Designing a nanobody against protein yippee-like 4

A lysine on a helix of protein yippee-like 4 brings a positive charge to a site made mostly of loops and strands, with leucines and aromatic rings close by. What should a nanobody offer such a surface?

The target sequence: MPSCDPGPAPACLPTKTFRSYLPRCHRTYSCVHCRAHLAKHDELISKSFQGSHGRAYLFNSVVNVGCGPAEQRLLLTGLHSVADIFCESCKTTLGWKYEQAFETSQKYKEGKYIIEMSHMVKDNGWD

The starting nanobody: EVQLLESGGGLVQPGGSLRLSCAASGRTSNIANMGWFRQAPGKGREFVATINWKKGGAYYGDSVKGRFTISRDNSKNTAYLQMNSLRAEDTAVYYCAAVLAIPGVEDYPVTYDYWGQGTQVTVSS

In silico complex, binder last:
Amino acid sequence: MPSCDPGPAPACLPTKTFRSYLPRCHRTYSCVHCRAHLAKHDELISKSFQGSHGRAYLFNSVVNVGCGPAEQRLLLTGLHSVADIFCESCKTTLGWKYEQAFETSQKYKEGKYIIEMSHMVKDNGWD
Amino acid sequence: EVQLLESGGGLVQPGGSLRLSCAASGRTSNIANMGWFRQAPGKGREFVATINWKKGGAYYGDSVKGRFTISRDNSKNTAYLQMNSLRAEDTAVYYCAAVLAIPGVEDYPVTYDYWGQGTQVTVSS
Repeated sequence: MPSCDPGPAPACLPTKTFRSYLPRCHRTYSCVHCRAHLAKHDELISKSFQGSHGRAYLFNSVVNVGCGPAEQRLLLTGLHSVADIFCESCKTTLGWKYEQAFETSQKYKEGKYIIEMSHMVKDNGWD
Repeated sequence: EVQLLESGGGLVQPGGSLRLSCAASGRTSNIANMGWFRQAPGKGREFVATINWKKGGAYYGDSVKGRFTISRDNSKNTAYLQMNSLRAEDTAVYYCAAVLAIPGVEDYPVTYDYWGQGTQVTVSS
């Protein structure tokens, strides 16, 4: 398995289509309900977050995710503007997106996504 | 269990100052944040201020920014709210609240688990 790209499909169409397709050699996370791909493991910034339903991961980028309206929310590290996020395919709640941090030390989270572990499963590339 | 006891409330004239204290007792080693809320008659509970117990970062509601200062003394397990330039609309029962740390977690929504019984602040001439 030297390449992360799928080889060219000679004359065949894929048997399955997702809104975003990741090669099998990438470690990925998918929606627990509908198996839409959500994130690559190599986009993971930190495993040390918590949501309403348990542990949560901070990702640099995600796919197949819709955002609700931004609102101010008090977090342990202070006030933030955040938007709830949902699986675009099945509409299950996933976590939140950091829109704005009011403290300079927290600005590294801006534009990043929290997905709760209870809403995702490991999919491709995990052995 | 954590128990919280507020003190320092009272009657003060507009423009005056008060300092509230909130002493924590019980299993206090896991406190992550302490905060102050207030409730005026006929209104919902309003966020006033919070302080991170370990790092000391403080955040304030818009109605009190620049007038109130939250601080803490970890050796006494006590949070303080210094209220300056008091106005009639600051009249309320002030509640102390605490949330416990979740080990190994950098950030999460603050839901205060423990509350004091409140102390009355009345701003009147």

Residues are numbered sequentially along each chain, without an antibody numbering scheme. All structures and binding outcomes here come from computation, and none is a measurement.

The binder approaches through CDR2 and CDR3. Its CDR3 runs between the target's Ser48 to Gln50 and Leu74 to Thr77 segments, pairing backbone with both. A script chooses the substitutions, and each variant is built on and compared with the working design, the best so far.

Would G104I compromise the binder's hold on the target? Yes, the predicted hold weakens. Gly104 in CDR3 only grazes the target's Ser48, yet with isoleucine the complex cannot be modelled reliably. Contacts explain little here; perhaps the loop needs glycine's flexibility.

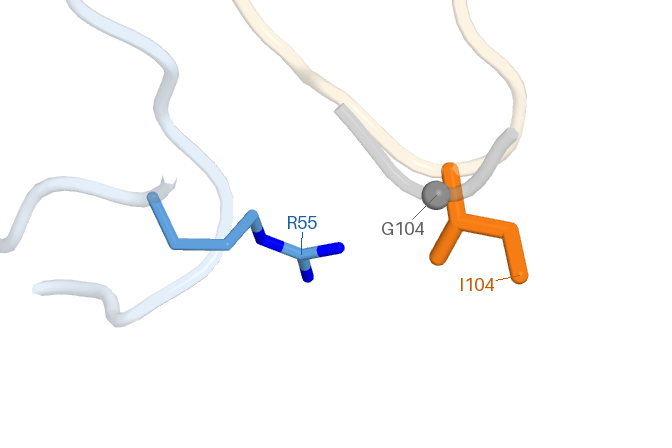
G104I beside the target's Arg55, with the old side chain in gray, the new one in orange and the target in blue. The close-ups each come from a single predicted structure, whose polar contacts are dashed; some don't hold up in repeat predictions, and the text doesn't count them.

Will the target be bound less tightly after Y59R? Yes, according to the prediction. Tyr59 in CDR2 lies against the target's Thr77, Gly78 and Glu103, hydrogen bonding to Glu103 and the Thr77 backbone. Arginine might seem a natural partner for glutamate, but no dependable arrangement emerges. A long, charged side chain may sit poorly on this partly nonpolar patch.

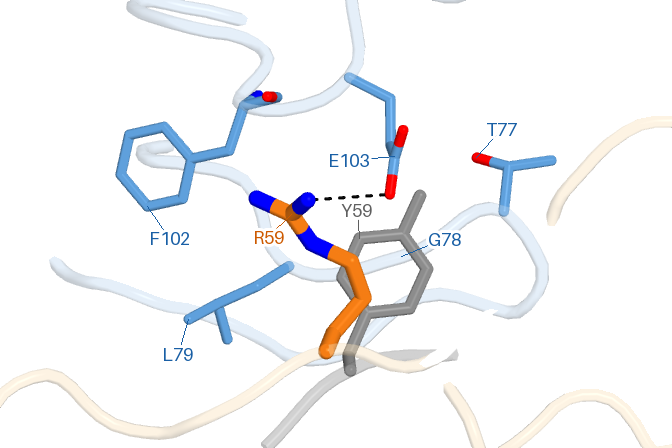
Y59R with the target's Thr77, Gly78, Leu79, Phe102 and Glu103.

What's the verdict on P109L? Unfavourable, with weaker predicted binding. Pro109 in CDR3 rests on the target's Leu75 and Trp96. Leucine is also nonpolar, but leaves the binder's placement uncertain. Proline's ring restrains the backbone, which may help shape the loop.

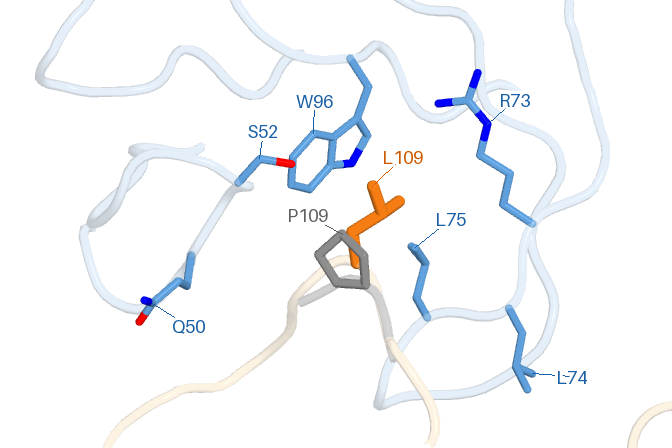
P109L near the target's Leu74, Leu75 and Trp96.

Would D107Q loosen the grip? Probably so. Asp107 in CDR3 forms a salt bridge with the target's Lys109 and hydrogen bonds to Thr77, Tyr98 and the backbone of Leu76 and Thr77. It also nestles against Phe49 and Leu75 and pairs its backbone with Gln50. Glutamine, longer and uncharged, presumably cannot reproduce this network, and no trustworthy complex results.

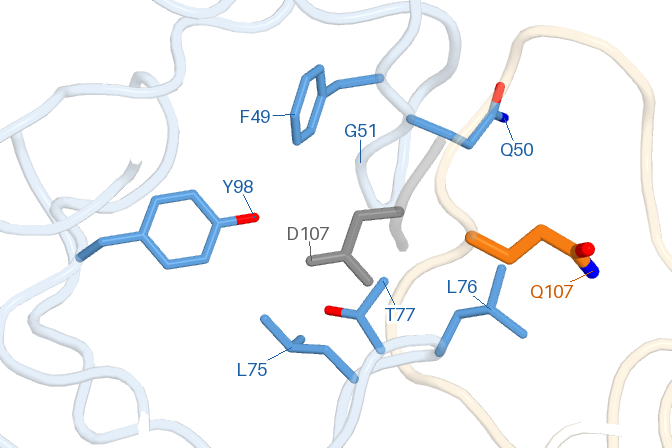
D107Q laid onto the earlier design's pose, with the target's Phe49, Leu75, Thr77 and Tyr98.

Will binding be weaker after D107I? Yes, it is expected to be, and the docking becomes unclear. Isoleucine could in principle suit the target's Phe49 and Leu75, but its side chain offers nothing to the polar groups that aspartate satisfies.

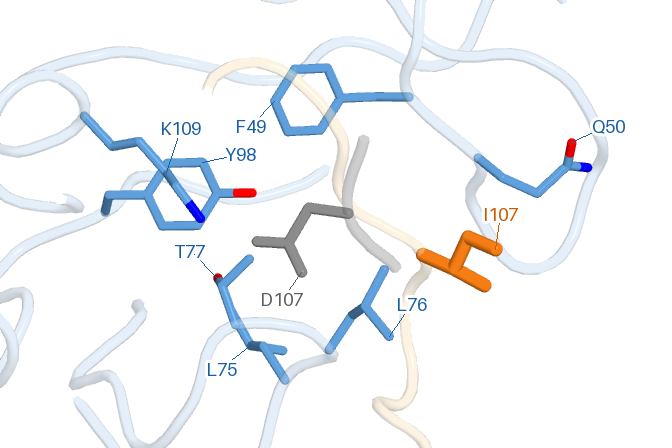
D107I among the target's Phe49, Leu75, Tyr98 and Lys109.

How does G104T fare? Unfavourably, as computed binding falls. Glycine's faint touch on the target's Ser48 gives way to an unresolved fit. Threonine is more polar than isoleucine, but both branch next to the backbone, so crowding or lost flexibility is a plausible shared cause.

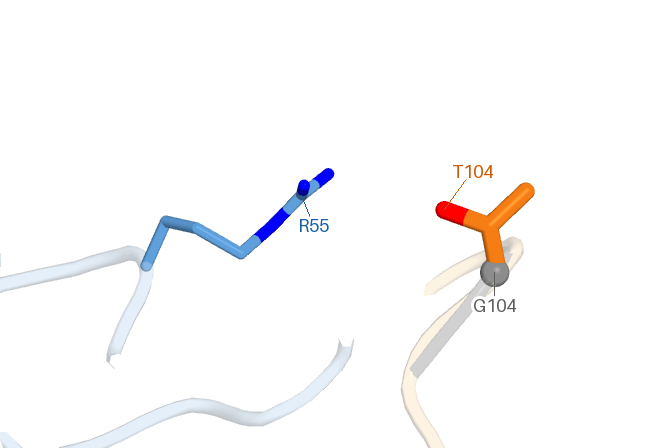
G104T beside the target's Arg55.

Would D107R compromise the hold? Yes, in all likelihood. The binder's aspartate pairs with the target's Lys109, whereas arginine brings a like charge and a much longer side chain. Repulsion and crowding could both explain why the model cannot settle on a complex.

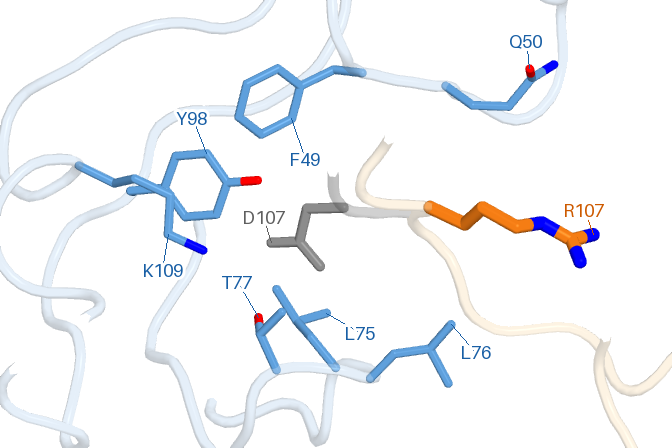
D107R with the target's Thr77, Tyr98 and Lys109.

Will the target be held less tightly after D107S? Yes, in the prediction, which again offers no reliable placement. Serine is small and polar, so excess bulk cannot be the only problem at this position. Its hydroxyl probably lacks the reach and charge to serve the target's Thr77, Tyr98 and Lys109 together.

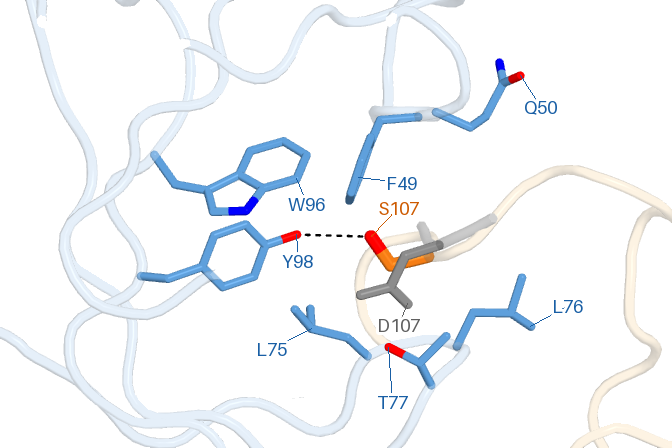
D107S with the target's Leu76, Thr77, Trp96 and Tyr98.

What's the verdict on D107Y? Unfavourable: modelled binding weakens and the geometry is left in doubt. Tyrosine can hydrogen bond, but its large ring would likely carry the hydroxyl past the target groups that aspartate reaches, and it cannot replace the salt bridge.

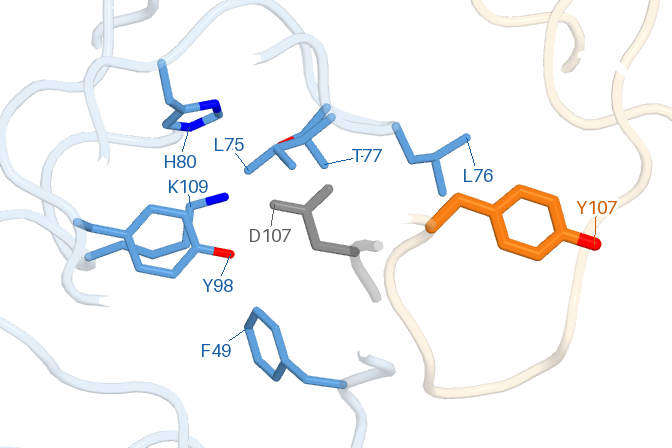
D107Y laid onto the earlier design's pose, with the target's His80, Tyr98 and Lys109.

Would D107L weaken the hold? Very likely, yes. Leucine branches much as aspartate does, with methyl groups in place of oxygens, yet gives no convincing complex. This suggests that the target's Thr77, Tyr98 and Lys109 need the carboxylate's chemistry as well as its shape.

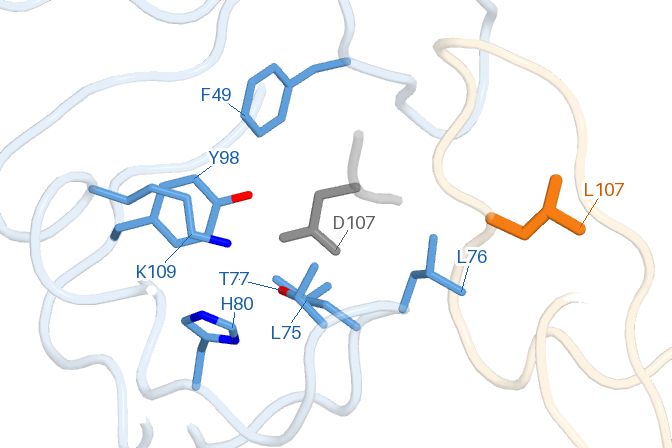
D107L laid onto the earlier design's pose, with the target's Thr77, Tyr98 and Lys109.

Will the target be bound less tightly after Y59L? No, about as tightly, by prediction. Leucine gives up tyrosine's hydrogen bonds to the target's Thr77 and Glu103 and sits against Gly78 and Leu79, while the binder's Phe47 gains contact with the target's Leu74. Nonpolar contact seems to offset the lost bonds. With no clear gain, the working design keeps Tyr59.

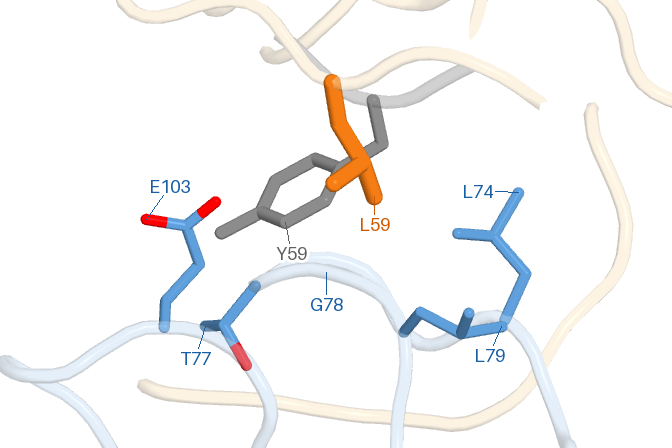
Y59L with the target's Leu74, Gly78, Leu79 and Glu103.

Where does D107F leave us? With weaker predicted binding and no firm picture of the complex. Phenylalanine has the target's Phe49 and Tyr98 as potential aromatic neighbours, but like every other replacement here it removes the compact carboxylate, which is probably the common loss.

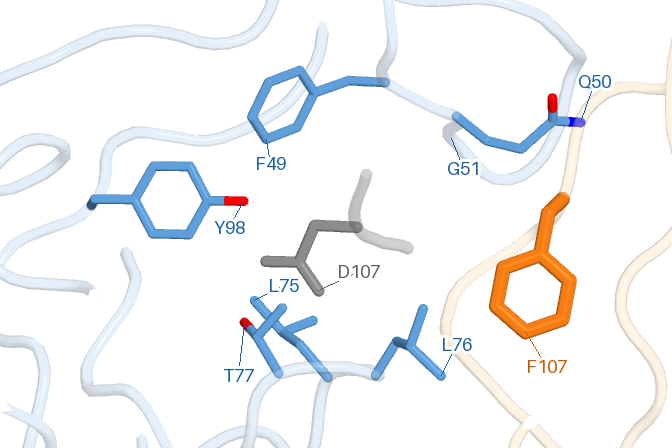
D107F laid onto the earlier design's pose, with the target's Phe49, Leu75 and Tyr98.

Would N52L compromise the hold? Unlikely; the predicted hold tightens greatly. Asn52 in CDR2 only brushes the target's Leu76, whereas leucine settles against Thr77, Gly78 and Glu103. The binder's Ala32 now touches Leu76, and its Asn33 hydrogen bonds to that residue's backbone, although its Ile102 and Val105 lose contact with the target's Gln50. Leucine appears to fill an underused space and help seat CDR1. This variant becomes the working design.

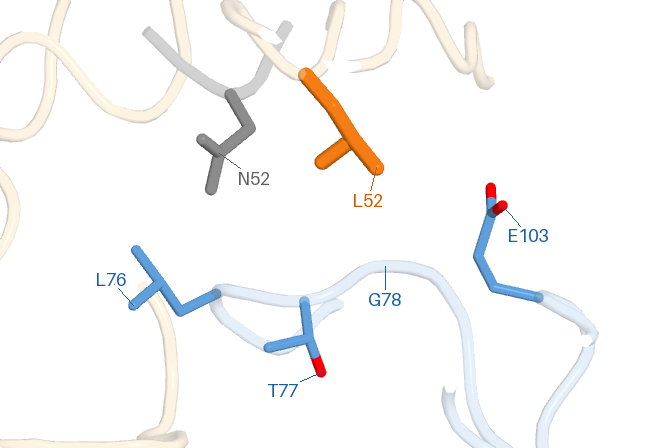
N52L with the target's Leu76, Thr77, Gly78 and Glu103.

Will the target be bound less tightly after L52K? Yes, far less tightly in the model. The binder's Leu52 covers the target's Thr77, Gly78 and Glu103, and with lysine no credible arrangement remains. Despite the nearby glutamate, this spot seems to favour nonpolar bulk, perhaps because a charge would be costly to bury. Leu52 stays.

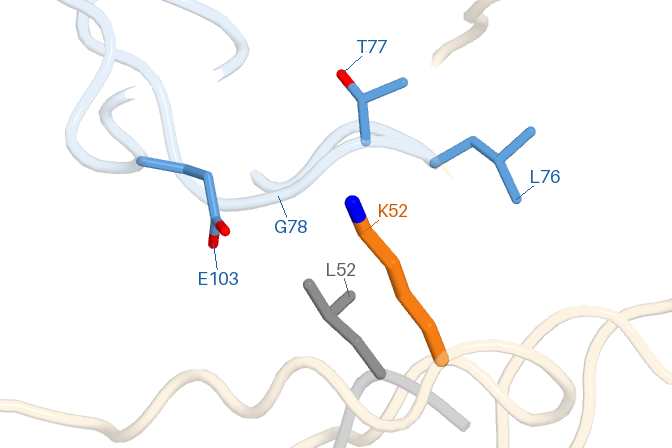
L52K with the target's Leu76, Thr77, Gly78 and Glu103.

What's the verdict on K55S? Favourable: predicted binding improves. Lys55 in CDR2 hardly reaches the target's Ser105, while serine hydrogen bonds to the target's Glu103. A short, well-placed hydroxyl apparently does more than a long, mobile side chain. Ser55 joins Leu52 in the working design.

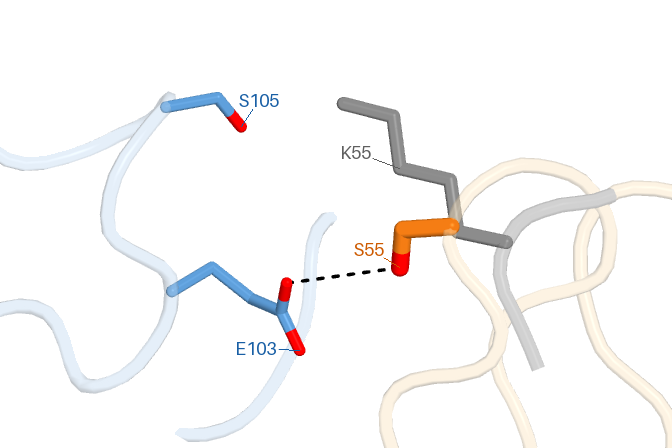
K55S with the target's Glu103 and Ser105.

Would Y108A compromise the hold? Unlikely; the hold is expected to tighten. The binder's Tyr108 in CDR3 leans on the target's Gln50 and Leu76 and pairs its backbone with Leu76. Alanine lets go of Gln50 but keeps both interactions with Leu76. The binder's Ile102 now meets Leu76 and its Val105 returns to Gln50, while its Tyr59 stops pressing on Gly78 and Glu103 and its Pro109 leaves Leu75. Removing the ring may let CDR3 settle more closely. Ala108 is carried forward.

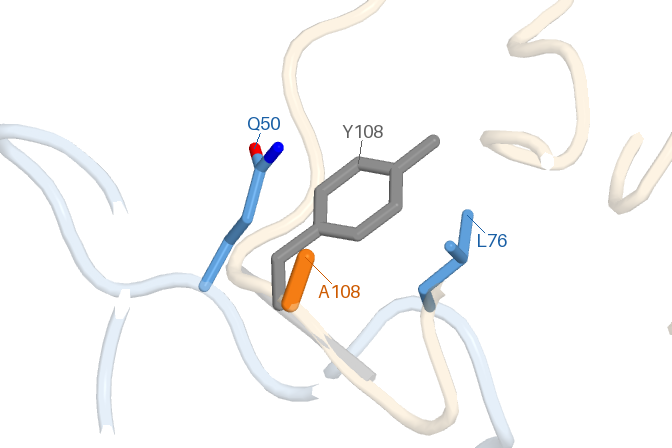
Y108A with the target's Gln50 and Leu76.

The best design overall is therefore N52L/K55S/Y108A, with a confidently modelled interface and much better predicted binding than the start.

Its sequence: EVQLLESGGGLVQPGGSLRLSCAASGRTSNIANMGWFRQAPGKGREFVATILWKSGGAYYGDSVKGRFTISRDNSKNTAYLQMNSLRAEDTAVYYCAAVLAIPGVEDAPVTYDYWGQGTQVTVSS

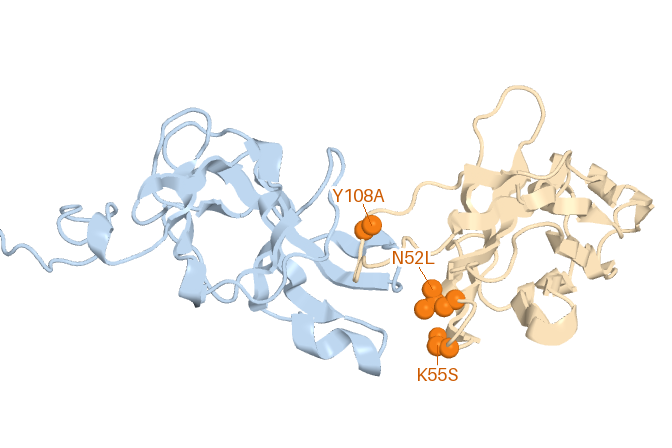
The whole final complex, with the target in pale blue, the binder in pale orange and the side chains that differ from the start as orange spheres.

So what does this target want? The predictions favour a CDR3 anchored by Asp107, whose short, negative side chain meets the target's Thr77, Tyr98 and Lys109. Around it they favour a flexible Gly104, a small Ala108 that preserves backbone pairing with the target's Leu76, and Pro109 against the target's Trp96. The binder's Glu106, hydrogen bonded to the target's Ser46 and Tyr108, and its Val110, on Leu74 and Leu75, also carry the interface, though neither is varied.

In CDR2, the predictions favour nonpolar Leu52 over the target's Thr77 and Gly78, a short hydroxyl at 55 for the target's Glu103, and tyrosine or leucine at 59. They argue against replacing Asp107 or Pro109, putting a branched side chain at 104, or placing a positive charge at 52 or 59 merely because a glutamate lies nearby.